# Recognition of an FMN-binding protein by a minibinder

The covered surface of the target, an FMN-binding protein from Myxococcia, comprised a short charged helix, neighbouring strands with aromatic side chains, and parts of the N-terminal region. Its partner was a 72-residue helical minibinder. All structures were modelled, and every verdict on binding came from a computed assessment of the interface, with nothing measured.

Target sequence: MKLLLKSLLPAQRSLSLVALVALGWVTALPAHAETFWDKSSVLKAFFAKSERVTFARLTPTAAQAQALRSRLGYAPPTTWTVYYGMTRDRVDGLAVIDDELGQHLPITFAALIGTDGVLQRLEVMVYREAYGGDVAQPRFRNQFTGKTAADPVRHGRDIVAVAGATISSKSLAAGARRALVLADELVIKPGLARALPFAPQNAGGGNGAHAAGQR

Starting binder sequence: MEITEKEAKKQLKAMKKVAKVELKKQGLTDEEAEELFDELTAPLSLEQIHEAFEATIDFAEENNIEMDITFD

In silico complex, binder last:
């Protein structure tokens, strides 16, 4: 380390330090929250049968953003990250990792969504408050299995709150619905191969078939 | 979160791919980038490697650099 760094010009040393900071090795990570999952562990659990997991950072087109605003009732994000598992050239499924505000602090959650747009698994990754953490229990999370972007996915409709955790229950339902709607509009409707830049887009000229029945 | 030495080696491999993309953009050769990465990561504990791996995922997302996140 010292010999390599000492052989670099001062400007090159600054660039190498920027790369180190960009990888996060010198930043302090807070440990205040109860962490059930980090990104790698939840994605490994979701895609245990996939050969690899990667991601795409998507920017909605103007038309997609307008549709999302109508469907969500608020402005969609300007960029959105979706994770996906792959086996050979097949997309096995999608995952969304996002935050939703609890009473005062964010709840970080992950949603596993099939290529058919069906939510398969919801996990609470990080819970940051003293109360309401029972939303991380299977009894609450299992209500989301089978939901699609066409379902209400809302407290007071098709999602029952955990006693003592009404705000967190409401927030997770809203976050799960947002994940389903974003995945539908940005990935499923356009088609997996078109939407996911690291997925194979031309898996043989003789077929148009890819994973799940969207296509 | 606790990882094994085997998992840490796999995480380092994925991190190295991302780091090499970035360092080569900054003017390092492939060999220089690899040597710098190995030197910077050699003293890290298993926990520090895992923390750096999580931060590398965030960096790769922000910069749209392809990264393998899980290992078989």

The binder's third helix ran past the target's D38, K39 and S40 towards F55 and Y83, and its tail lay along the strand containing R52 and V53. Each candidate carried several substitutions in the binder and was compared with the current lead, initially the starting design.

## The third helix and the tail

E51D+A52N+T56R came out far behind in the prediction. Binder E51 and A52 had rested against the target's L29 and W25, while T56 grazed its L23. Polar replacements may have suited these hydrophobic partners poorly, but the candidate could not be placed reliably.

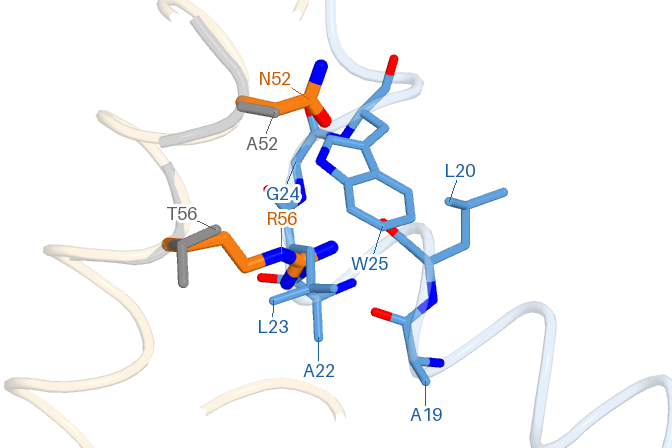
A52N and T56R, overlaid on the earlier pose near target L23 and W25, with old side chains gray, new ones orange and target residues blue. Dashes in these pictures mark polar contacts in a single prediction; a bond that most other predictions lack is treated as absent in the text.

H50Y+I65M was predicted to weaken binding greatly. Binder H50 had hydrogen-bonded to the target's D38, and I65, in the tail, had brushed its F55. Tyrosine may have been too bulky beside the aspartate, though no dependable model emerged to show it.

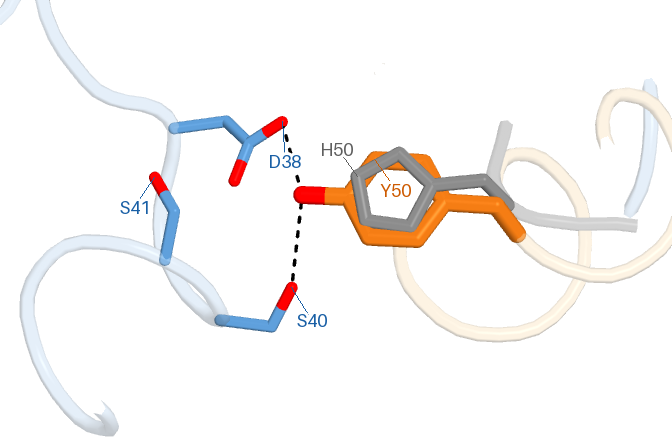
H50Y beside target D38, S40 and S41.

With A8L+T70S, predicted binding was essentially unchanged. Position 8 in the first helix made no lasting contact in either form. S70 met the target's R52 and hydrogen-bonded to its V53 backbone, where threonine had only skimmed both. Losses elsewhere, including the contacts of binder M1, may have offset that gain.

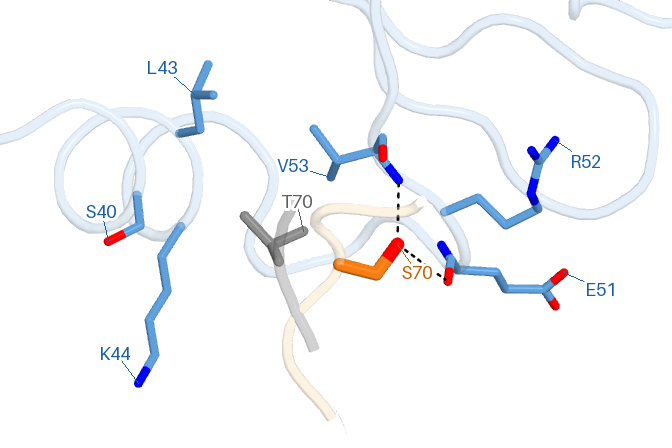
T70S near target R52 and V53.

F37L+I65F came out behind in the prediction. Leucine in the second helix still lay against the target's W25, as phenylalanine had, and position 65 remained marginal to its F55. These contacts did not explain the decline.

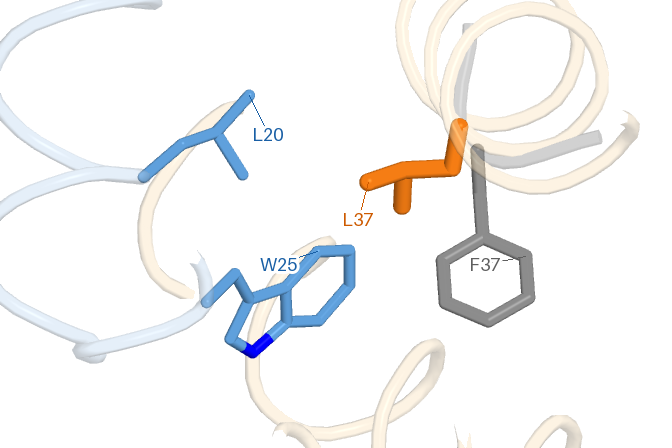
F37L with target L20 and W25.

A60Y+I69Q fell far behind in the prediction. Binder A60 had sat against the target's F55, while I69 nestled among its L43, V53 and Y83 and paired with the V53 backbone. The new pose was uncertain, but crowding at 60 and a polar amide in a hydrophobic site were both plausible costs.

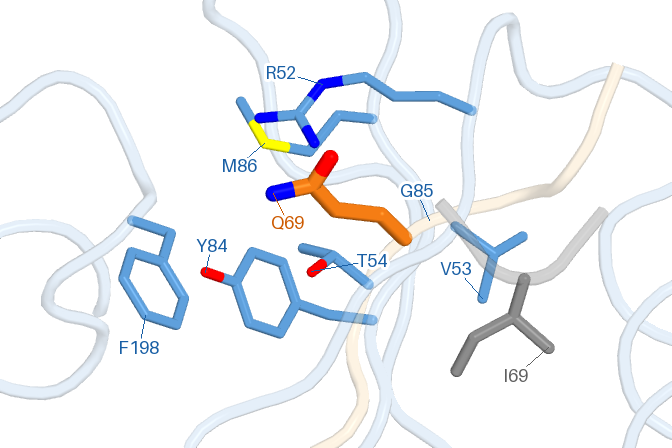
I69Q, overlaid on the earlier pose near target R52, V53 and T54.

F59L+E61L was predicted to weaken binding. In the third helix, E61 had formed a salt bridge to the target's K39 and a hydrogen bond to its Y83, while lying against F55 and T81. Leucine kept the F55 and T81 contacts and gained a backbone hydrogen bond to R57, but could not replace the carboxylate's bonds. The pose shifted, and binder L59 retained target L23 while losing A22.

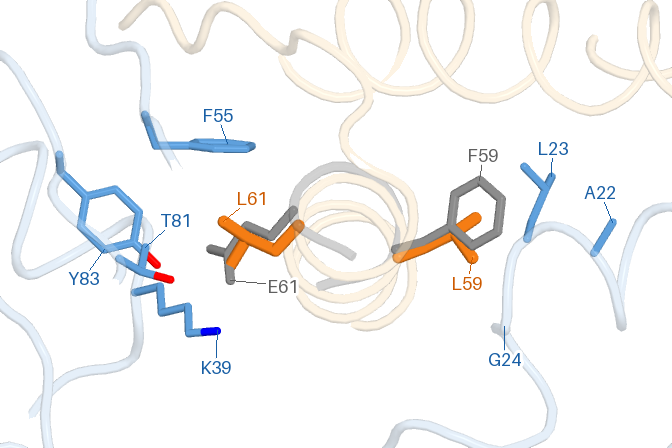
E61L and F59L with target A22, L23, K39, F55, T81 and Y83.

The prediction put M1H+I69Y far behind. At the binder's N-terminus, histidine kept contact with the target's D38 but lost W37. Binder Y69 preserved its backbone pairing and contact with target V53, yet no longer reached L43 or Y83. Backbone pairing was apparently insufficient, even with a new hydrogen bond from binder D68 to target T54.

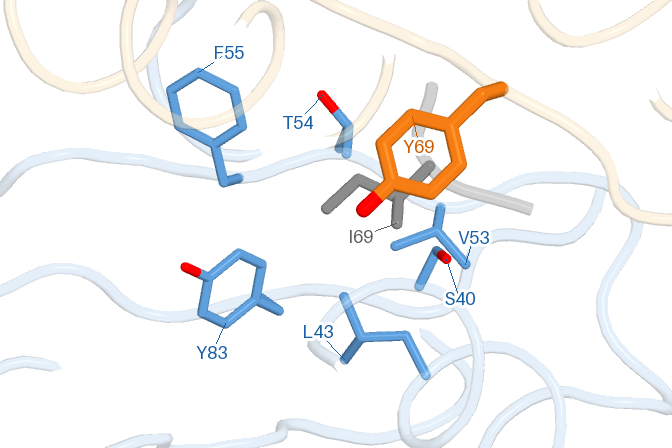
I69Y among target L43, V53 and Y83.

I57Q+E61V+E66W was expected to weaken binding sharply. Binder I57 and E61 had both engaged the target's K39, and E66 had formed a salt bridge to its R52. Removing acids from opposite these basic residues was a likely cost, although the model was too uncertain to show new contacts.

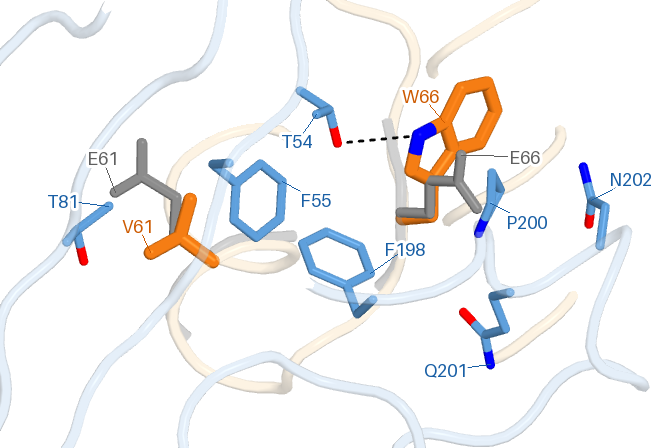
E61V and E66W near target F55, T81 and F198.

## The second helix and the strand edge

E39N+A60V landed far behind in the prediction. In the second helix, E39 had hydrogen-bonded to the backbone of the target's M1 and touched its L4; the shorter asparagine held neither. Binder V60 still met target F55, but the pose moved and binder F59 lost target A22. Either the missing bond or added bulk could have been responsible.

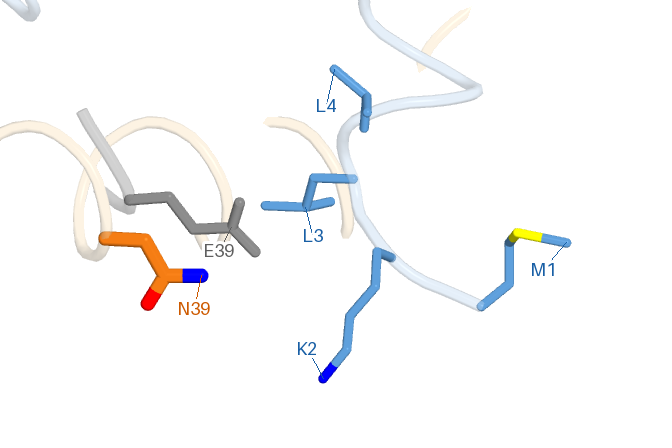
E39N beside target M1, K2, L3 and L4.

N63D+I65L finished about level in the prediction. Binder position 63 lost a faint contact with the target's R57, and L65 only grazed its F55 and F198. The pose shifted, taking binder M15, F37 and A52 off target W25, which suggested that this tryptophan was dispensable.

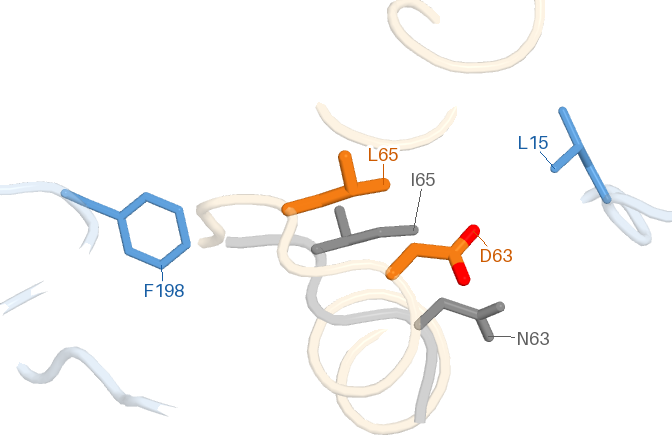
N63D and I65L with target L15 and F198.

H50K+F59W+D68N made little difference to predicted binding. Binder K50 turned the hydrogen bond with the target's D38 into a salt bridge, while N68 did the reverse at its R52. Binder W59 lost the contacts with target A22 and L23. Gains and losses may have cancelled.

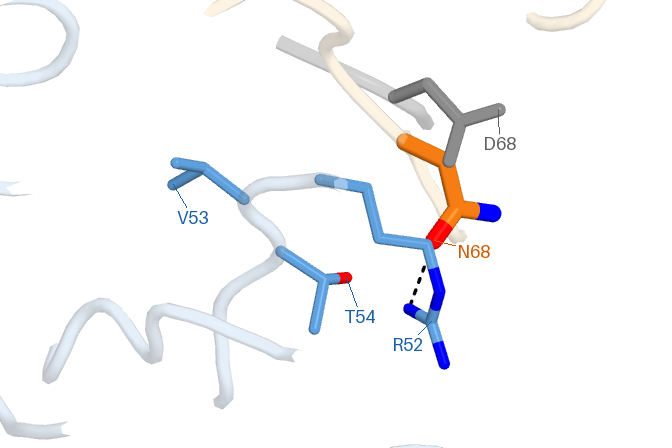
D68N beside target R52, V53 and T54.

E51Q+D68E came out ahead in the prediction and became the current lead. Binder E68 kept the salt bridge to the target's R52 and also lay against that residue, plausibly thanks to its extra methylene. Binder Q51 gave up target L29 and merely brushed A28. The tail offered the clearer explanation, but neither substitution was tried alone.

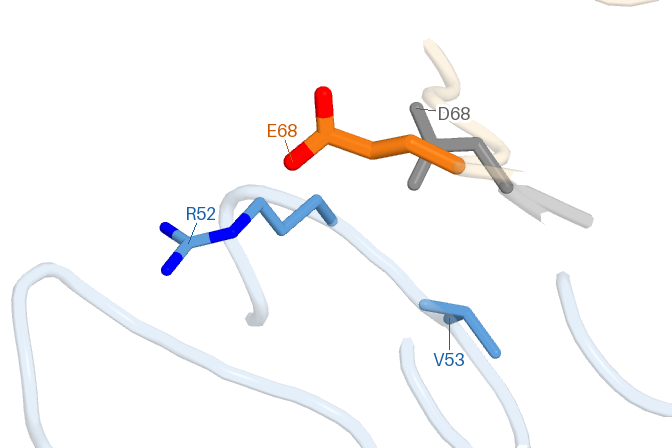
D68E beside target R52 and V53.

## Around the target's short helix and aromatic patch

Made on this new lead, E7N+M67N+T70L was predicted to weaken binding severely. Binder E7 had formed a salt bridge to the target's K44, M67 had touched its F55 and bonded to T54 through the backbone, and T70 had met its R52. No trustworthy pose resulted; losing the charge at 7 or the hydrophobic side chain at 67 may have contributed.

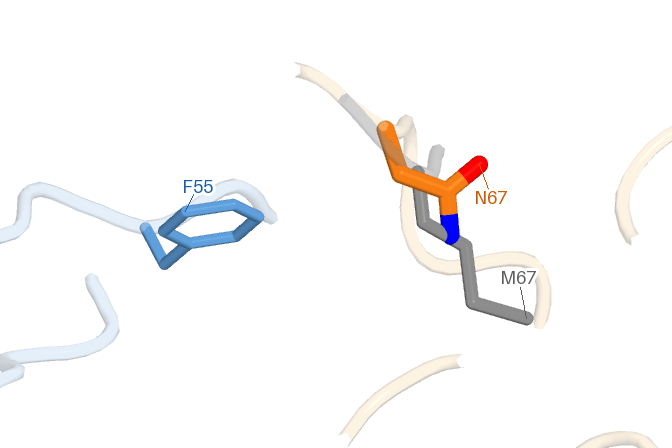
M67N beside target F55.

Q11Y+H50N+E54I was predicted to strengthen binding and was carried forward as the current lead. Binder E54 had hydrogen-bonded to the target's K39 and S40, but held its negative charge close to D38. Isoleucine gave up those bonds and fitted against all three residues, presumably relieving repulsion. Binder N50 hydrogen-bonded to both D38 and S40, and Y11 settled against S40. In the shifted pose, binder M1 gained target T35, F36 and a backbone hydrogen bond to D38. Credit belonged to the combination.

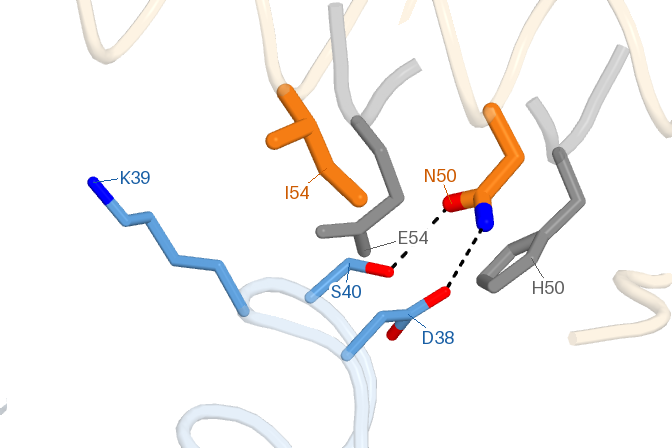
E54I and H50N with target D38, K39 and S40.

Against that lead, E39R+E61Y came out far behind in the prediction. In the lead, binder E39 only skimmed the target's M1 and L4, whereas E61 still bonded to its K39 and Y83. Loss of the latter carboxylate seemed the likelier cause, though the candidate's placement was unreliable.

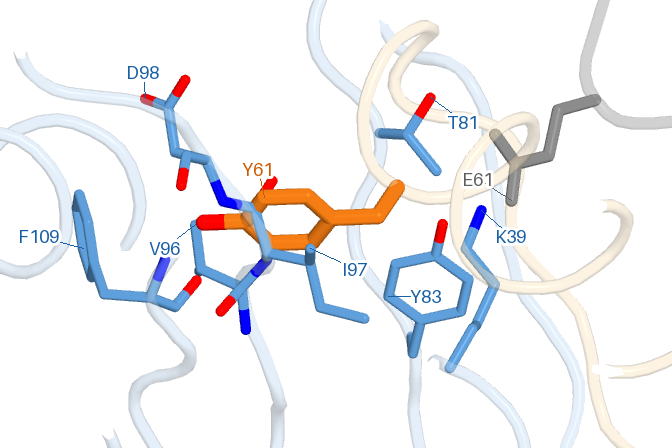
E61Y, overlaid on the earlier pose near target K39, T81 and Y83.

Q48N+E61W+T70N also trailed badly in the prediction. Binder position 48 stayed clear of the target, and 70 remained peripheral. W61 lay against the target's F55, R57 and T81 and hydrogen-bonded to T81, but lost K39 and Y83. As the pose moved, binder E62 lost its backbone bond to R57 and I69 its side-chain contact with V53. The large ring apparently could not replace the acid.

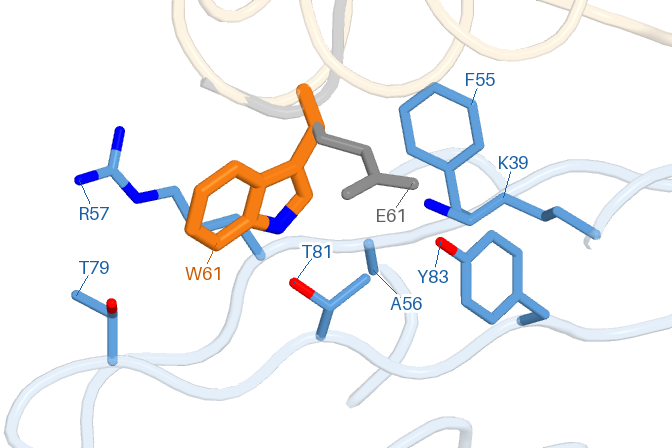
E61W among target K39, F55, R57, T81 and Y83.

For Y11K+L40Q+A52R, the prediction was much weaker binding. Binder K11 hydrogen-bonded to the target's S40 in place of the ring contact, Q40 met its L20 after leucine had grazed Q12, and the binder's new R52 brushed target L23 and G24. The pose shifted: binder M1 lost target F36 and its backbone bond to D38, and N50 lost S40. Undoing these recent gains probably outweighed the new contacts.

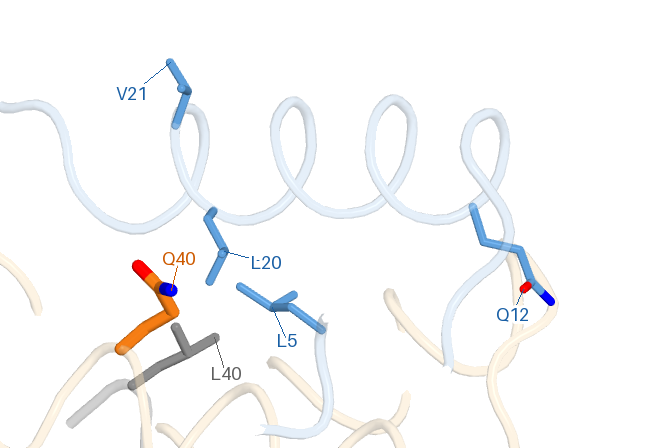
L40Q with target L5, Q12, L20 and V21.

## The interface as a whole

The best design combined E51Q+D68E with Q11Y+H50N+E54I. It came out far ahead of the start in the prediction, with a confidently modelled interface.

Final binder sequence: MEITEKEAKKYLKAMKKVAKVELKKQGLTDEEAEELFDELTAPLSLEQINQAFIATIDFAEENNIEMEITFD

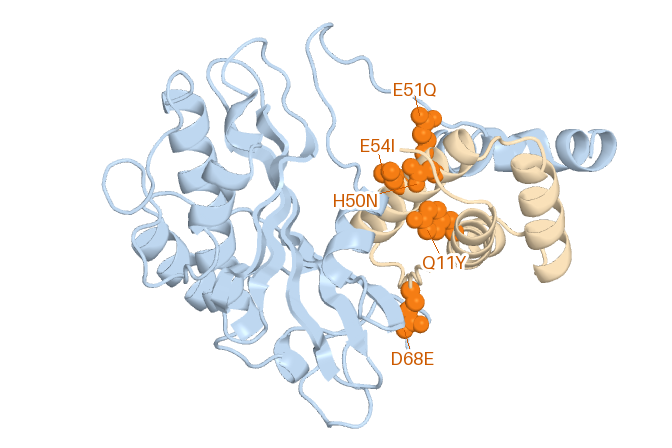
The whole final complex, with the target pale blue, the binder pale orange and side chains differing from the start as orange spheres.

Because substitutions came in groups, the preferences at individual positions remained inferences. The predictions favored acids facing the target's basic residues: binder E7 at K44, D58 and E61 at K39, E62 at R57 and E68 at R52. Binder E61 bonded to target Y83 as well, and every candidate that replaced it fell behind.

Around the target's D38 and S40, the predictions favored neutral side chains: a compact hydrogen-bonding N50, a hydrophobic I54 and an aromatic Y11, with binder M1 covering the adjoining loop. Against the target's F55 they favored a small A60, accompanied by I57 and M67. In the tail, binder M67 and I69 bonded to the target's strand through their backbones, while I69 and F71 supplied hydrophobic contact around V53.

The predictions argued against an acid at binder position 54 beside the target's D38, extra bulk at 60, a polar or aromatic replacement for I69, and any trade of the E61 carboxylate for hydrophobic contact alone.